# Variants of a nanobody against a glutaredoxin domain-containing protein

The target was a glutaredoxin domain-containing protein from Caryophyllales: MDTLRPLVDEKPVVIFSRNNSDPVSHSMKQLFTSYGANPVVYELNQLPNRQEVENALDQVAVQTPSVPAIFIGGNFIGGANDVIGLQVRGELVQKLIDARAIWFWNRNQ

The starting nanobody, numbered sequentially along its chain, was: QVQLVESGGGVVQPGRSLRLSCAASGFISNTGSIGWYRQAPGKQRELVASILIAANLTNYADSVKGRFTISRDNSKNTMYLQMNSLKPEDTAVYYCAKGGQENGQRIEYWGQGTQVTVSS

Structure prediction before any mutation:
């Protein structure tokens, strides 16, 4: 987690992907964007410390492949299936609200 | 350039109803949230009701729950606020607002406002 902390704390929604061609990672970005979030996507093939990051992701992910790996509010959520599971159970929007990832309730503007 | 235009405000007696409309004059994305704010004299603007568009979820200020209903016409680029059982404390200028889609959720578009006055 020490390696991941500066990356997962950068924005309320963080996605790690292998590269910019991954359709699953793209679909996850589009889902969060449709709710009004602004996720950051780290492409592992572009990271100078790729192996260190992959090793850290393997420590938090219990399943392989370890990407896409999604963090909300600095907490590991899992892969695309885990996000869809939250969506189906009606839990995803509340997690985004709790992480301050989306505007939906009373913010004095 | 998008403009939001509110209509339906007026002067009504307590206990009566009004329906506000918010029409957009251009393209409005289906991302983020759209909603109603109000500002009473001498007070800060406050959220009344909002819709998270993609999830079709609504949220209401506690002071209006059970009395106000927000809705959107998917085909007409129009949002509504049905206000029932109006009280003098509902007197305010009501604004519709749309959040942005790119840099997180900030209000990017505001309407000019419509006055609602509830008095005997």
């Amino acid at each position: 987690m020490d390696t991941l902390r500066p990356l997962v704390d950068e924005k309320p929604v963080v996605i790690f992907s292998r590269n910019n061609s991954d359709p699953v990672s793209h679909s996850m970005k589009q889902l969060f964007t449709s709710y009004g979030a602004n996720p950051v996507v780290y492409e592992l093939n572009q990271l100078p410390n790729r192996q260190e990051v992959e090793n850290a992701l393997d420590q938090v992910a219990v399943q392989t492949p370890s990407v896409p790996a999604i963090f909300i509010g600095g907490n590991f959520i899992g892969g695309a299936n885990d996000v869809i599971g939250l969506q189906v159970r009606g839990e995803l929007v509340q997690k985004l609200i709790d992480a301050r990832a989306i505007w939906f309730w009373n913010r004095n503007q | 350039q998008v403009q939001l235009v509110e209509s339906g405000g007026g002067v009504v007696q307590p206990g009566r109803s009004l329906r506000l409309s918010c029409a957009a004059s251009g393209f409005i994305s289906n991302t983020g949230s759209i909603g109603w704010y109000r500002q009473a004299p001498g007070k800060q603007r406050e959220l009344v009701a909002s819709i998270l568009i993609a999830a079709n979820l609504t949220n209401y200020a506690d002071s209006v729950k059970g009395r106000f209903t927000i809705s959107r016409d998917n085909s007409k680029n129009t949002m509504y606020l049905q206000m029932n059982s109006l009280k003098p404390e509902d007197t305010a200028v009501y604004y519709c607002a749309k959040g942005g889609q790119e840099n997180g959720q900030r209000i990017e578009y505001w309407g000019q406002g419509t006055q609602v006055t509830v008095s005997s």

Every structure and outcome here was predicted by computation, and none was measured in an assay.

## Phenylalanine in place of Gly32, arginine in place of Ala54

The first mutant put phenylalanine in CDR1 and arginine in CDR2, and the predicted effect was negative against the starting design, our reference. Gly32 had made a backbone-to-backbone hydrogen bond with the target's Ser34, while Ala54 rested against Ser34 and Tyr35 of the same target helix. The mutant could not be placed confidently, perhaps because large side chains kept that helix at a distance.

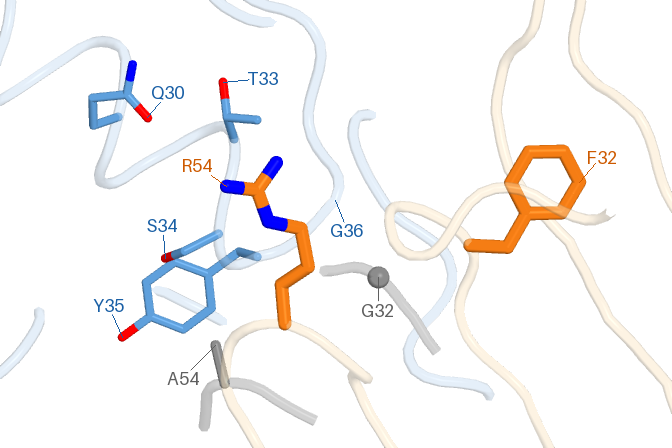
Phenylalanine in place of Gly32 and arginine in place of Ala54 near target Ser34 and Tyr35, with old side chains gray, new ones orange and target residues blue. The close-ups each come from a single predicted structure, whose polar contacts are dashed; a bond that most other predictions lack is treated as absent in the text.

## Phenylalanine in place of Ser33

A lone swap to phenylalanine in CDR1 had a strongly negative predicted effect. Ser33 had lain against the target's Trp103 and hydrogen-bonded to its backbone. Phenylalanine has no hydroxyl and is much bulkier, and either difference could explain why no reliable complex emerged.

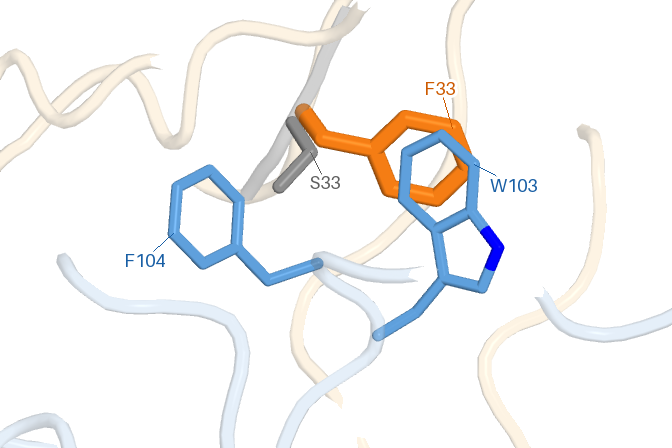
Phenylalanine in place of Ser33, laid onto the reference pose beside target Trp103 and Phe104.

## Glycine in place of Glu102

With glycine replacing this CDR3 glutamate, the predicted effect was again strongly negative. Glu102 had only grazed the target's Asn38, so its contacts did not explain why the mutant found no dependable position. Glycine may have made the loop too flexible.

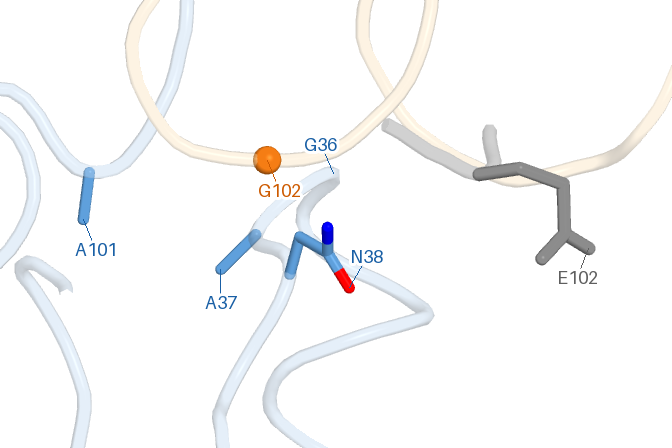
Glycine in place of Glu102, overlaid on the reference pose near target Gly36, Ala37 and Asn38.

## Threonine in place of Ser33, phenylalanine in place of Gly104

Threonine in CDR1 and phenylalanine in CDR3 together had a large negative predicted effect. Ser33 had bonded to the backbone of the target's Trp103, and Gly104 had brushed the target's Gly36. The mutant's placement was uncertain. Threonine keeps a hydroxyl but adds a methyl, and phenylalanine adds a whole ring, so crowding at either site was plausible.

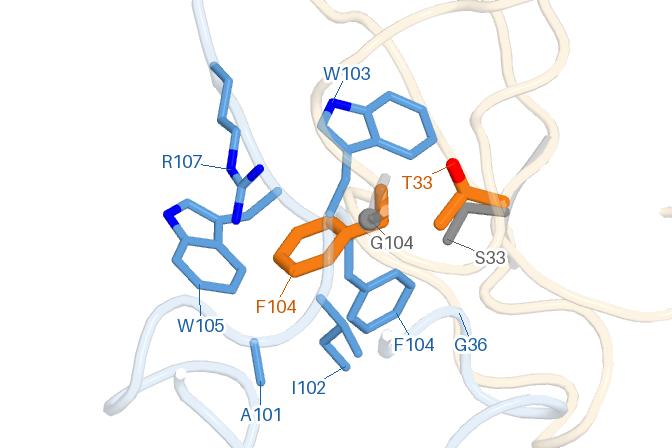
Threonine in place of Ser33 and phenylalanine in place of Gly104, laid onto the reference pose near target Gly36 and Trp103.

## Valine in place of Ile107

Shortening this CDR3 isoleucine to valine had a positive predicted effect. Both side chains leaned on the target's Trp103, and over in CDR2, Leu52 gained a contact with the target's Ile102. The smaller hydrophobic group may have let the nanobody settle more closely. This mutant became the reference.

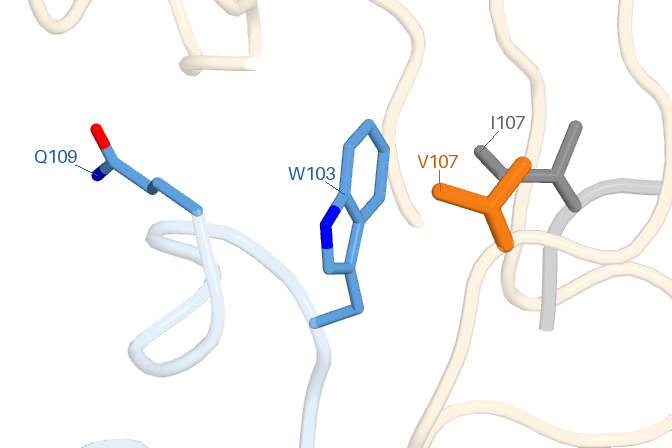
Valine in place of Ile107, with target Trp103 and Gln109.

## Asparagine in place of Gly104, glutamine in place of Arg106

The predicted effect of bringing asparagine and glutamine into CDR3 was negative. In the new reference, Gly104 made backbone hydrogen bonds with the target's Gly36 and Trp103. Asparagine kept the Trp103 bond and both touched and hydrogen-bonded to the target's Ala101, but the Gly36 bond disappeared, as did the contact between binder Leu57 and target Val93. Position 106 only skimmed Trp103 before and after. Apparently the new contacts did not repay the losses.

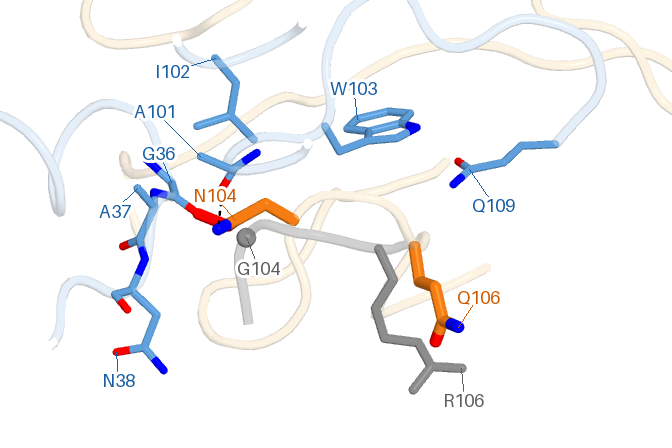
Asparagine in place of Gly104 and glutamine in place of Arg106, with target Gly36, Ala101 and Trp103.

## Methionine in place of Ala54, proline in place of Gly104

For methionine in CDR2 with proline in CDR3, the predicted effect was strongly negative. No trustworthy arrangement emerged. Proline restricts the backbone and lacks an amide hydrogen, which could have disrupted the bonds from Gly104 to the target's Gly36 and Trp103. Methionine might equally have crowded the target helix where Ala54 had sat.

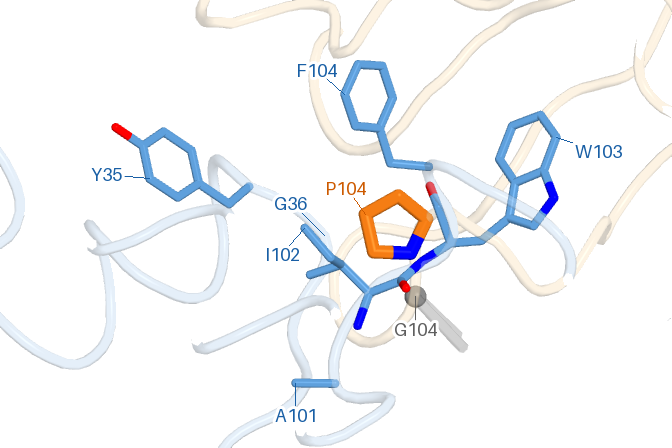
Proline in place of Gly104, overlaid on the reference pose near target Gly36 and Trp103.

## Methionine in place of Ile34, aspartate in place of Ser50

This mutant combined methionine in CDR1 with aspartate in CDR2, and the predicted effect was positive. Ser50 had touched the target's Phe104 and hydrogen-bonded to its backbone. Aspartate stayed against Phe104 but bonded to the backbone of the target's Trp105, a natural role for a carboxylate, which readily accepts hydrogen bonds from backbone amides. Ile34 had scarcely reached the target's Trp103, and methionine made no lasting contact.

There were costs too: binder Ser33 and Tyr37 no longer pressed against Trp103, and Gly104 lost its bond to the target's Gly36. Aspartate offered the more visible explanation for the gain, but methionine could have contributed from within the nanobody. Both swaps were carried into the reference.

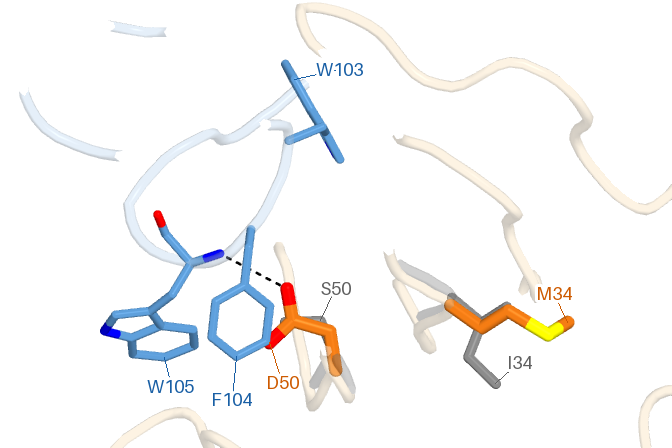
Aspartate in place of Ser50 and methionine in place of Ile34, with target Trp103, Phe104 and Trp105.

## Glutamine in place of Ala54, valine in place of Gly100

A strongly negative predicted effect followed from glutamine in CDR2 and valine in CDR3. Ala54 had fitted against the target's Ser34 and Tyr35, and Gly100 had lightly met the target's Gly36 and Trp103. Both swaps enlarged small residues, so either might have caused the failure to dock convincingly.

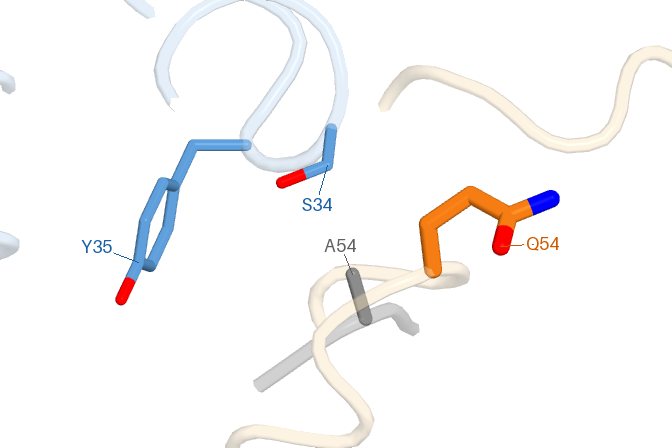
Glutamine in place of Ala54, beside target Ser34 and Tyr35.

## Isoleucine in place of Ser33, phenylalanine in place of Gln105

Isoleucine in CDR1 and phenylalanine in CDR3 also gave a large negative predicted effect. Ser33 had hydrogen-bonded to the target's backbone at Trp103, and Gln105 had done so at Arg100. Neither hydrophobic side chain can make such a bond, and the complex was left ill defined. This fitted a preference for serine at 33, without isolating it.

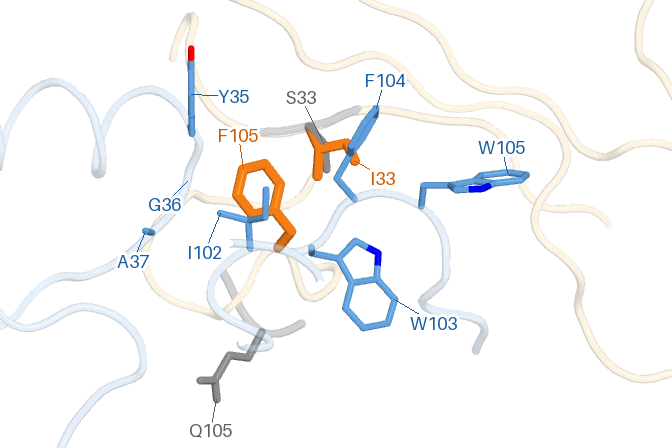
Isoleucine in place of Ser33 and phenylalanine in place of Gln105, laid onto the reference pose near target Gly36 and Trp103.

## Proline in place of Ala54, serine in place of Gln101

When proline entered CDR2 and serine entered CDR3, the predicted effect was strongly negative. Ala54 had nestled against the target helix, while Gln101 had made only glancing contact with the target's Gly36 and Ala37. The mutant's structure was too uncertain to read. Proline may have distorted CDR2, though the loss of glutamine could also have mattered.

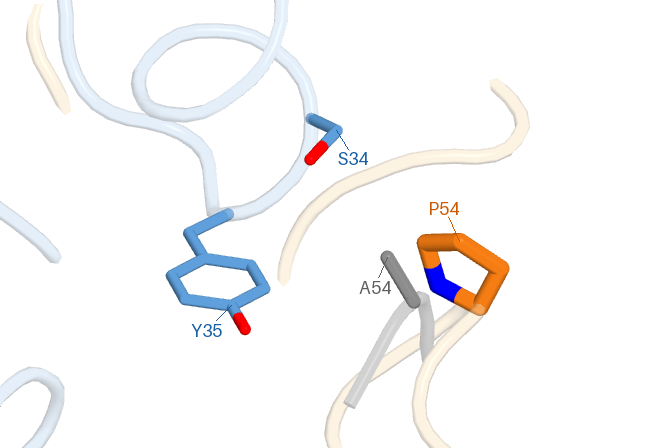
Proline in place of Ala54, overlaid on the reference pose beside target Ser34 and Tyr35.

## Glycine in place of Asn103, glutamate in place of Gln105

Glycine and glutamate, both in CDR3, had a positive predicted effect. Binder position 103 had no stable target contact before or after. At 105, glutamate gave up glutamine's hydrogen bond to the backbone of the target's Arg100 and merely brushed the target's Trp103. The contacts therefore did not explain the gain, although glycine might have eased a turn in the loop. Both swaps joined the reference.

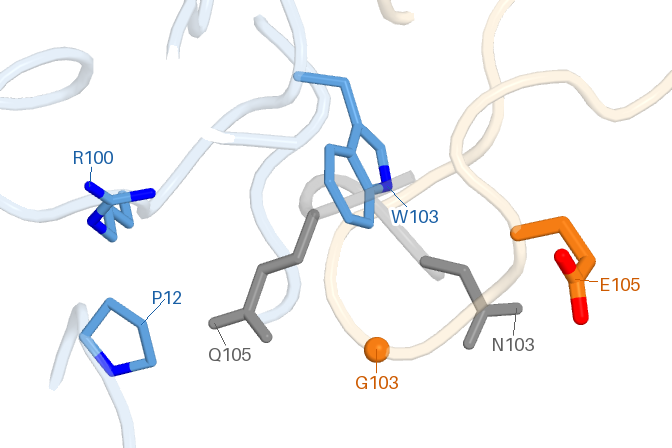
Glycine in place of Asn103 and glutamate in place of Gln105, with target Pro12, Arg100 and Trp103.

## Methionine in place of Arg106

The predicted effect of methionine at this CDR3 position was neutral, and the reference kept arginine. Both side chains lay against the target's Trp103. That suggested the contact relied on arginine's hydrocarbon stretch more than on its charge.

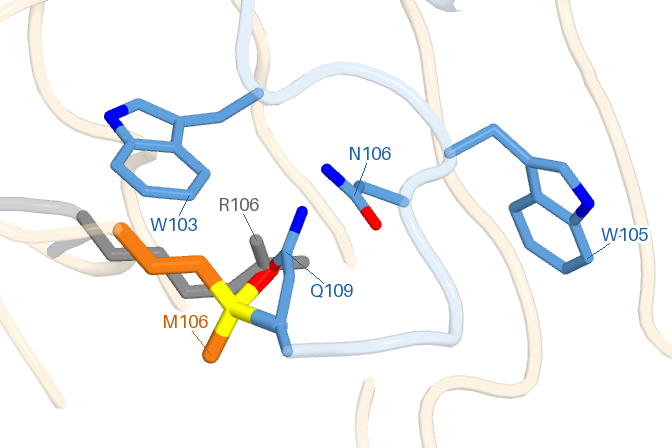
Methionine in place of Arg106, near target Trp103 and Trp105.

## Serine in place of Asp50, tyrosine in place of Val107

Restoring serine in CDR2 while putting tyrosine in CDR3 had a strongly negative predicted effect. The hydrogen bond from position 50 moved back along the target's backbone, from Trp105 to Phe104. Tyrosine reached the target's Trp103, which Val107 no longer steadily touched, and binder Gly104 gained a backbone bond to that same tryptophan. So added contacts did not guarantee a better design. The lost aspartate bond or tyrosine's bulk may have outweighed them.

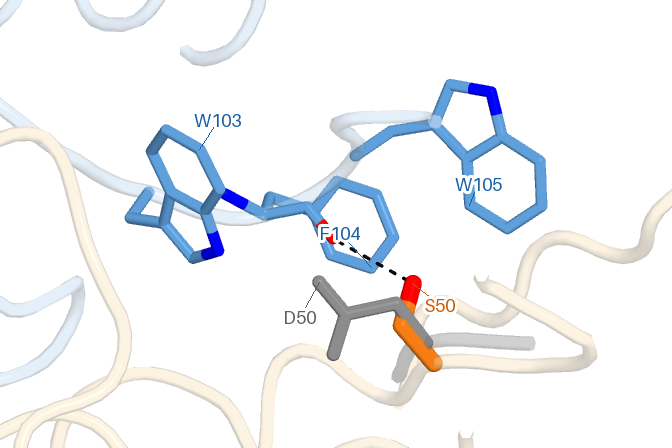
Serine in place of Asp50, with target Trp103, Phe104 and Trp105.

## Valine in place of Asp50, leucine in place of Asn59

With valine and leucine in CDR2, the predicted effect was heavily negative. Asp50 had bonded to the backbone of the target's Trp105, and Asn59 had rested on the target's Phe104 and Trp105. Hydrophobic side chains might seem suited to those rings, yet no credible complex formed. The target's backbone there probably needed a polar partner.

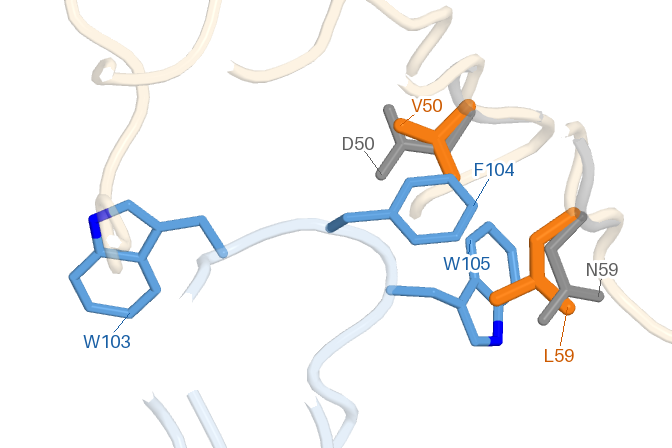
Valine in place of Asp50 and leucine in place of Asn59, laid onto the reference pose near target Phe104 and Trp105.

## Leucine in place of Arg106

Leucine at this CDR3 site left the prediction essentially unchanged, so arginine stayed. Like methionine, leucine preserved the contact with the target's Trp103, supporting the idea that a nonpolar surface was enough here.

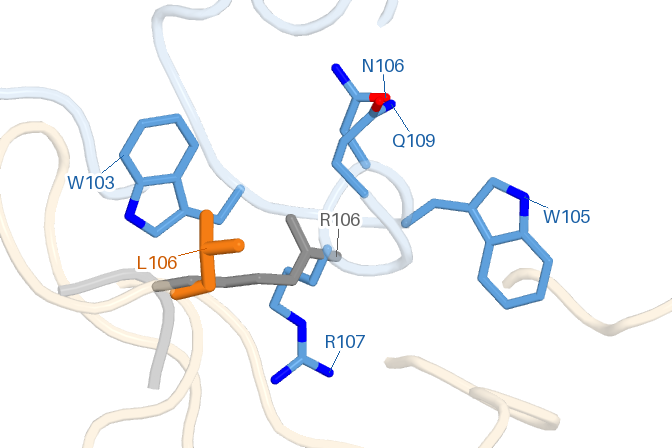
Leucine in place of Arg106, near target Trp103 and Trp105.

## Serine in place of Asp50, valine in place of Gly100

Serine in CDR2, this time paired with valine in CDR3, produced a large negative predicted effect. Serine touched the target's Trp105 without aspartate's hydrogen bond, while valine, like glycine, only grazed the target's Gly36 and Trp103. The nanobody shifted, bringing its Leu47 against target Asn106 and its Glu108 against target Trp103. A lost anchor at 50 could explain that movement, but so could a stiffer CDR3.

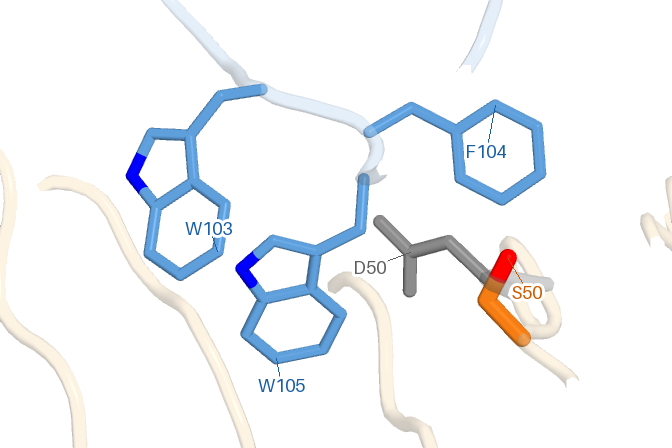
Serine in place of Asp50, beside target Trp103, Phe104 and Trp105.

## Lysine in place of Asp50

Lysine alone at this CDR2 position had a strongly negative predicted effect. Aspartate had sat against the target's Phe104 and bonded to the backbone of Trp105, whereas the mutant could not be positioned with confidence. Lysine is longer, oppositely charged and unable to accept that hydrogen bond, and any of these differences could have been responsible.

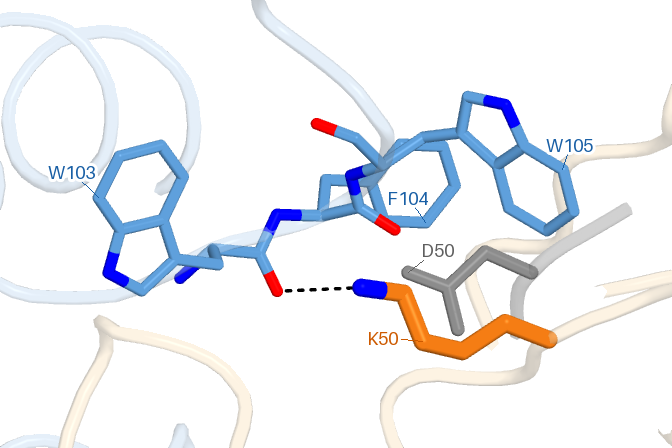
Lysine in place of Asp50, with target Trp103, Phe104 and Trp105.

## The best design and what this target wanted

The best design carried methionine in place of Ile34, aspartate in place of Ser50, glycine in place of Asn103, glutamate in place of Gln105 and valine in place of Ile107. It ranked far above the start, with a confidently predicted interface.

Its sequence was: QVQLVESGGGVVQPGRSLRLSCAASGFISNTGSMGWYRQAPGKQRELVADILIAANLTNYADSVKGRFTISRDNSKNTMYLQMNSLKPEDTAVYYCAKGGQEGGERVEYWGQGTQVTVSS

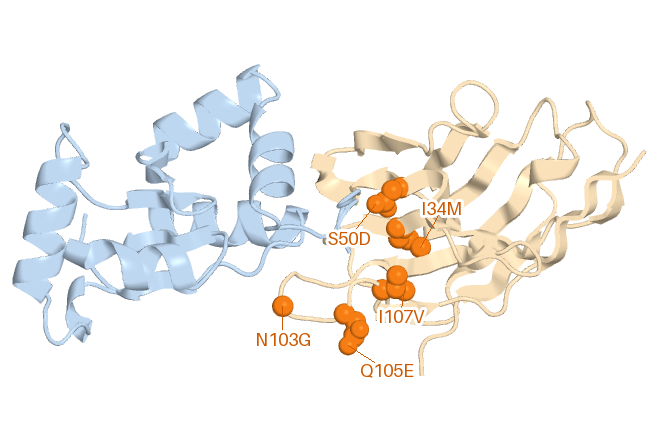
The whole final complex, with the target pale blue, the binder pale orange and the side chains that differ from the start as orange spheres.

So what did the predictions favor? Against the target helix bearing Ser34 and Tyr35, they favored small binder residues: Thr31, Gly32 with its backbone bond, Ala54 and Ala55. Beside these, Leu52 and Leu57 gave hydrophobic cover to the target's Val93 and Phe104.

Along the target's aromatic loop, from Trp103 to Trp105, they favored compact polar residues: Ser33, Asn59 and Asp50 with its bond to the backbone. Framework Leu47 met Trp105, and binder position 106 met Trp103 about equally well as arginine, methionine or leucine. Elsewhere in the final CDR3, Gln101 hydrogen-bonded to the target's Thr33, Ala37 and Trp103, while Glu102 lay against the target's Pro12, Ala37 and Ala101 and shared a backbone bond with Gly36.

The predictions argued most directly against phenylalanine at binder position 33, lysine at 50 and glycine at 102, each tested alone. They also disfavored every mutant that removed Asp50 or enlarged Gly32, Ala54, Gly100 or Gly104, although the enlargements always came paired with another swap. Overall, they favored a binder that stayed small where it approached closely and offered hydrogen bonds to the target's backbone, even among aromatic side chains.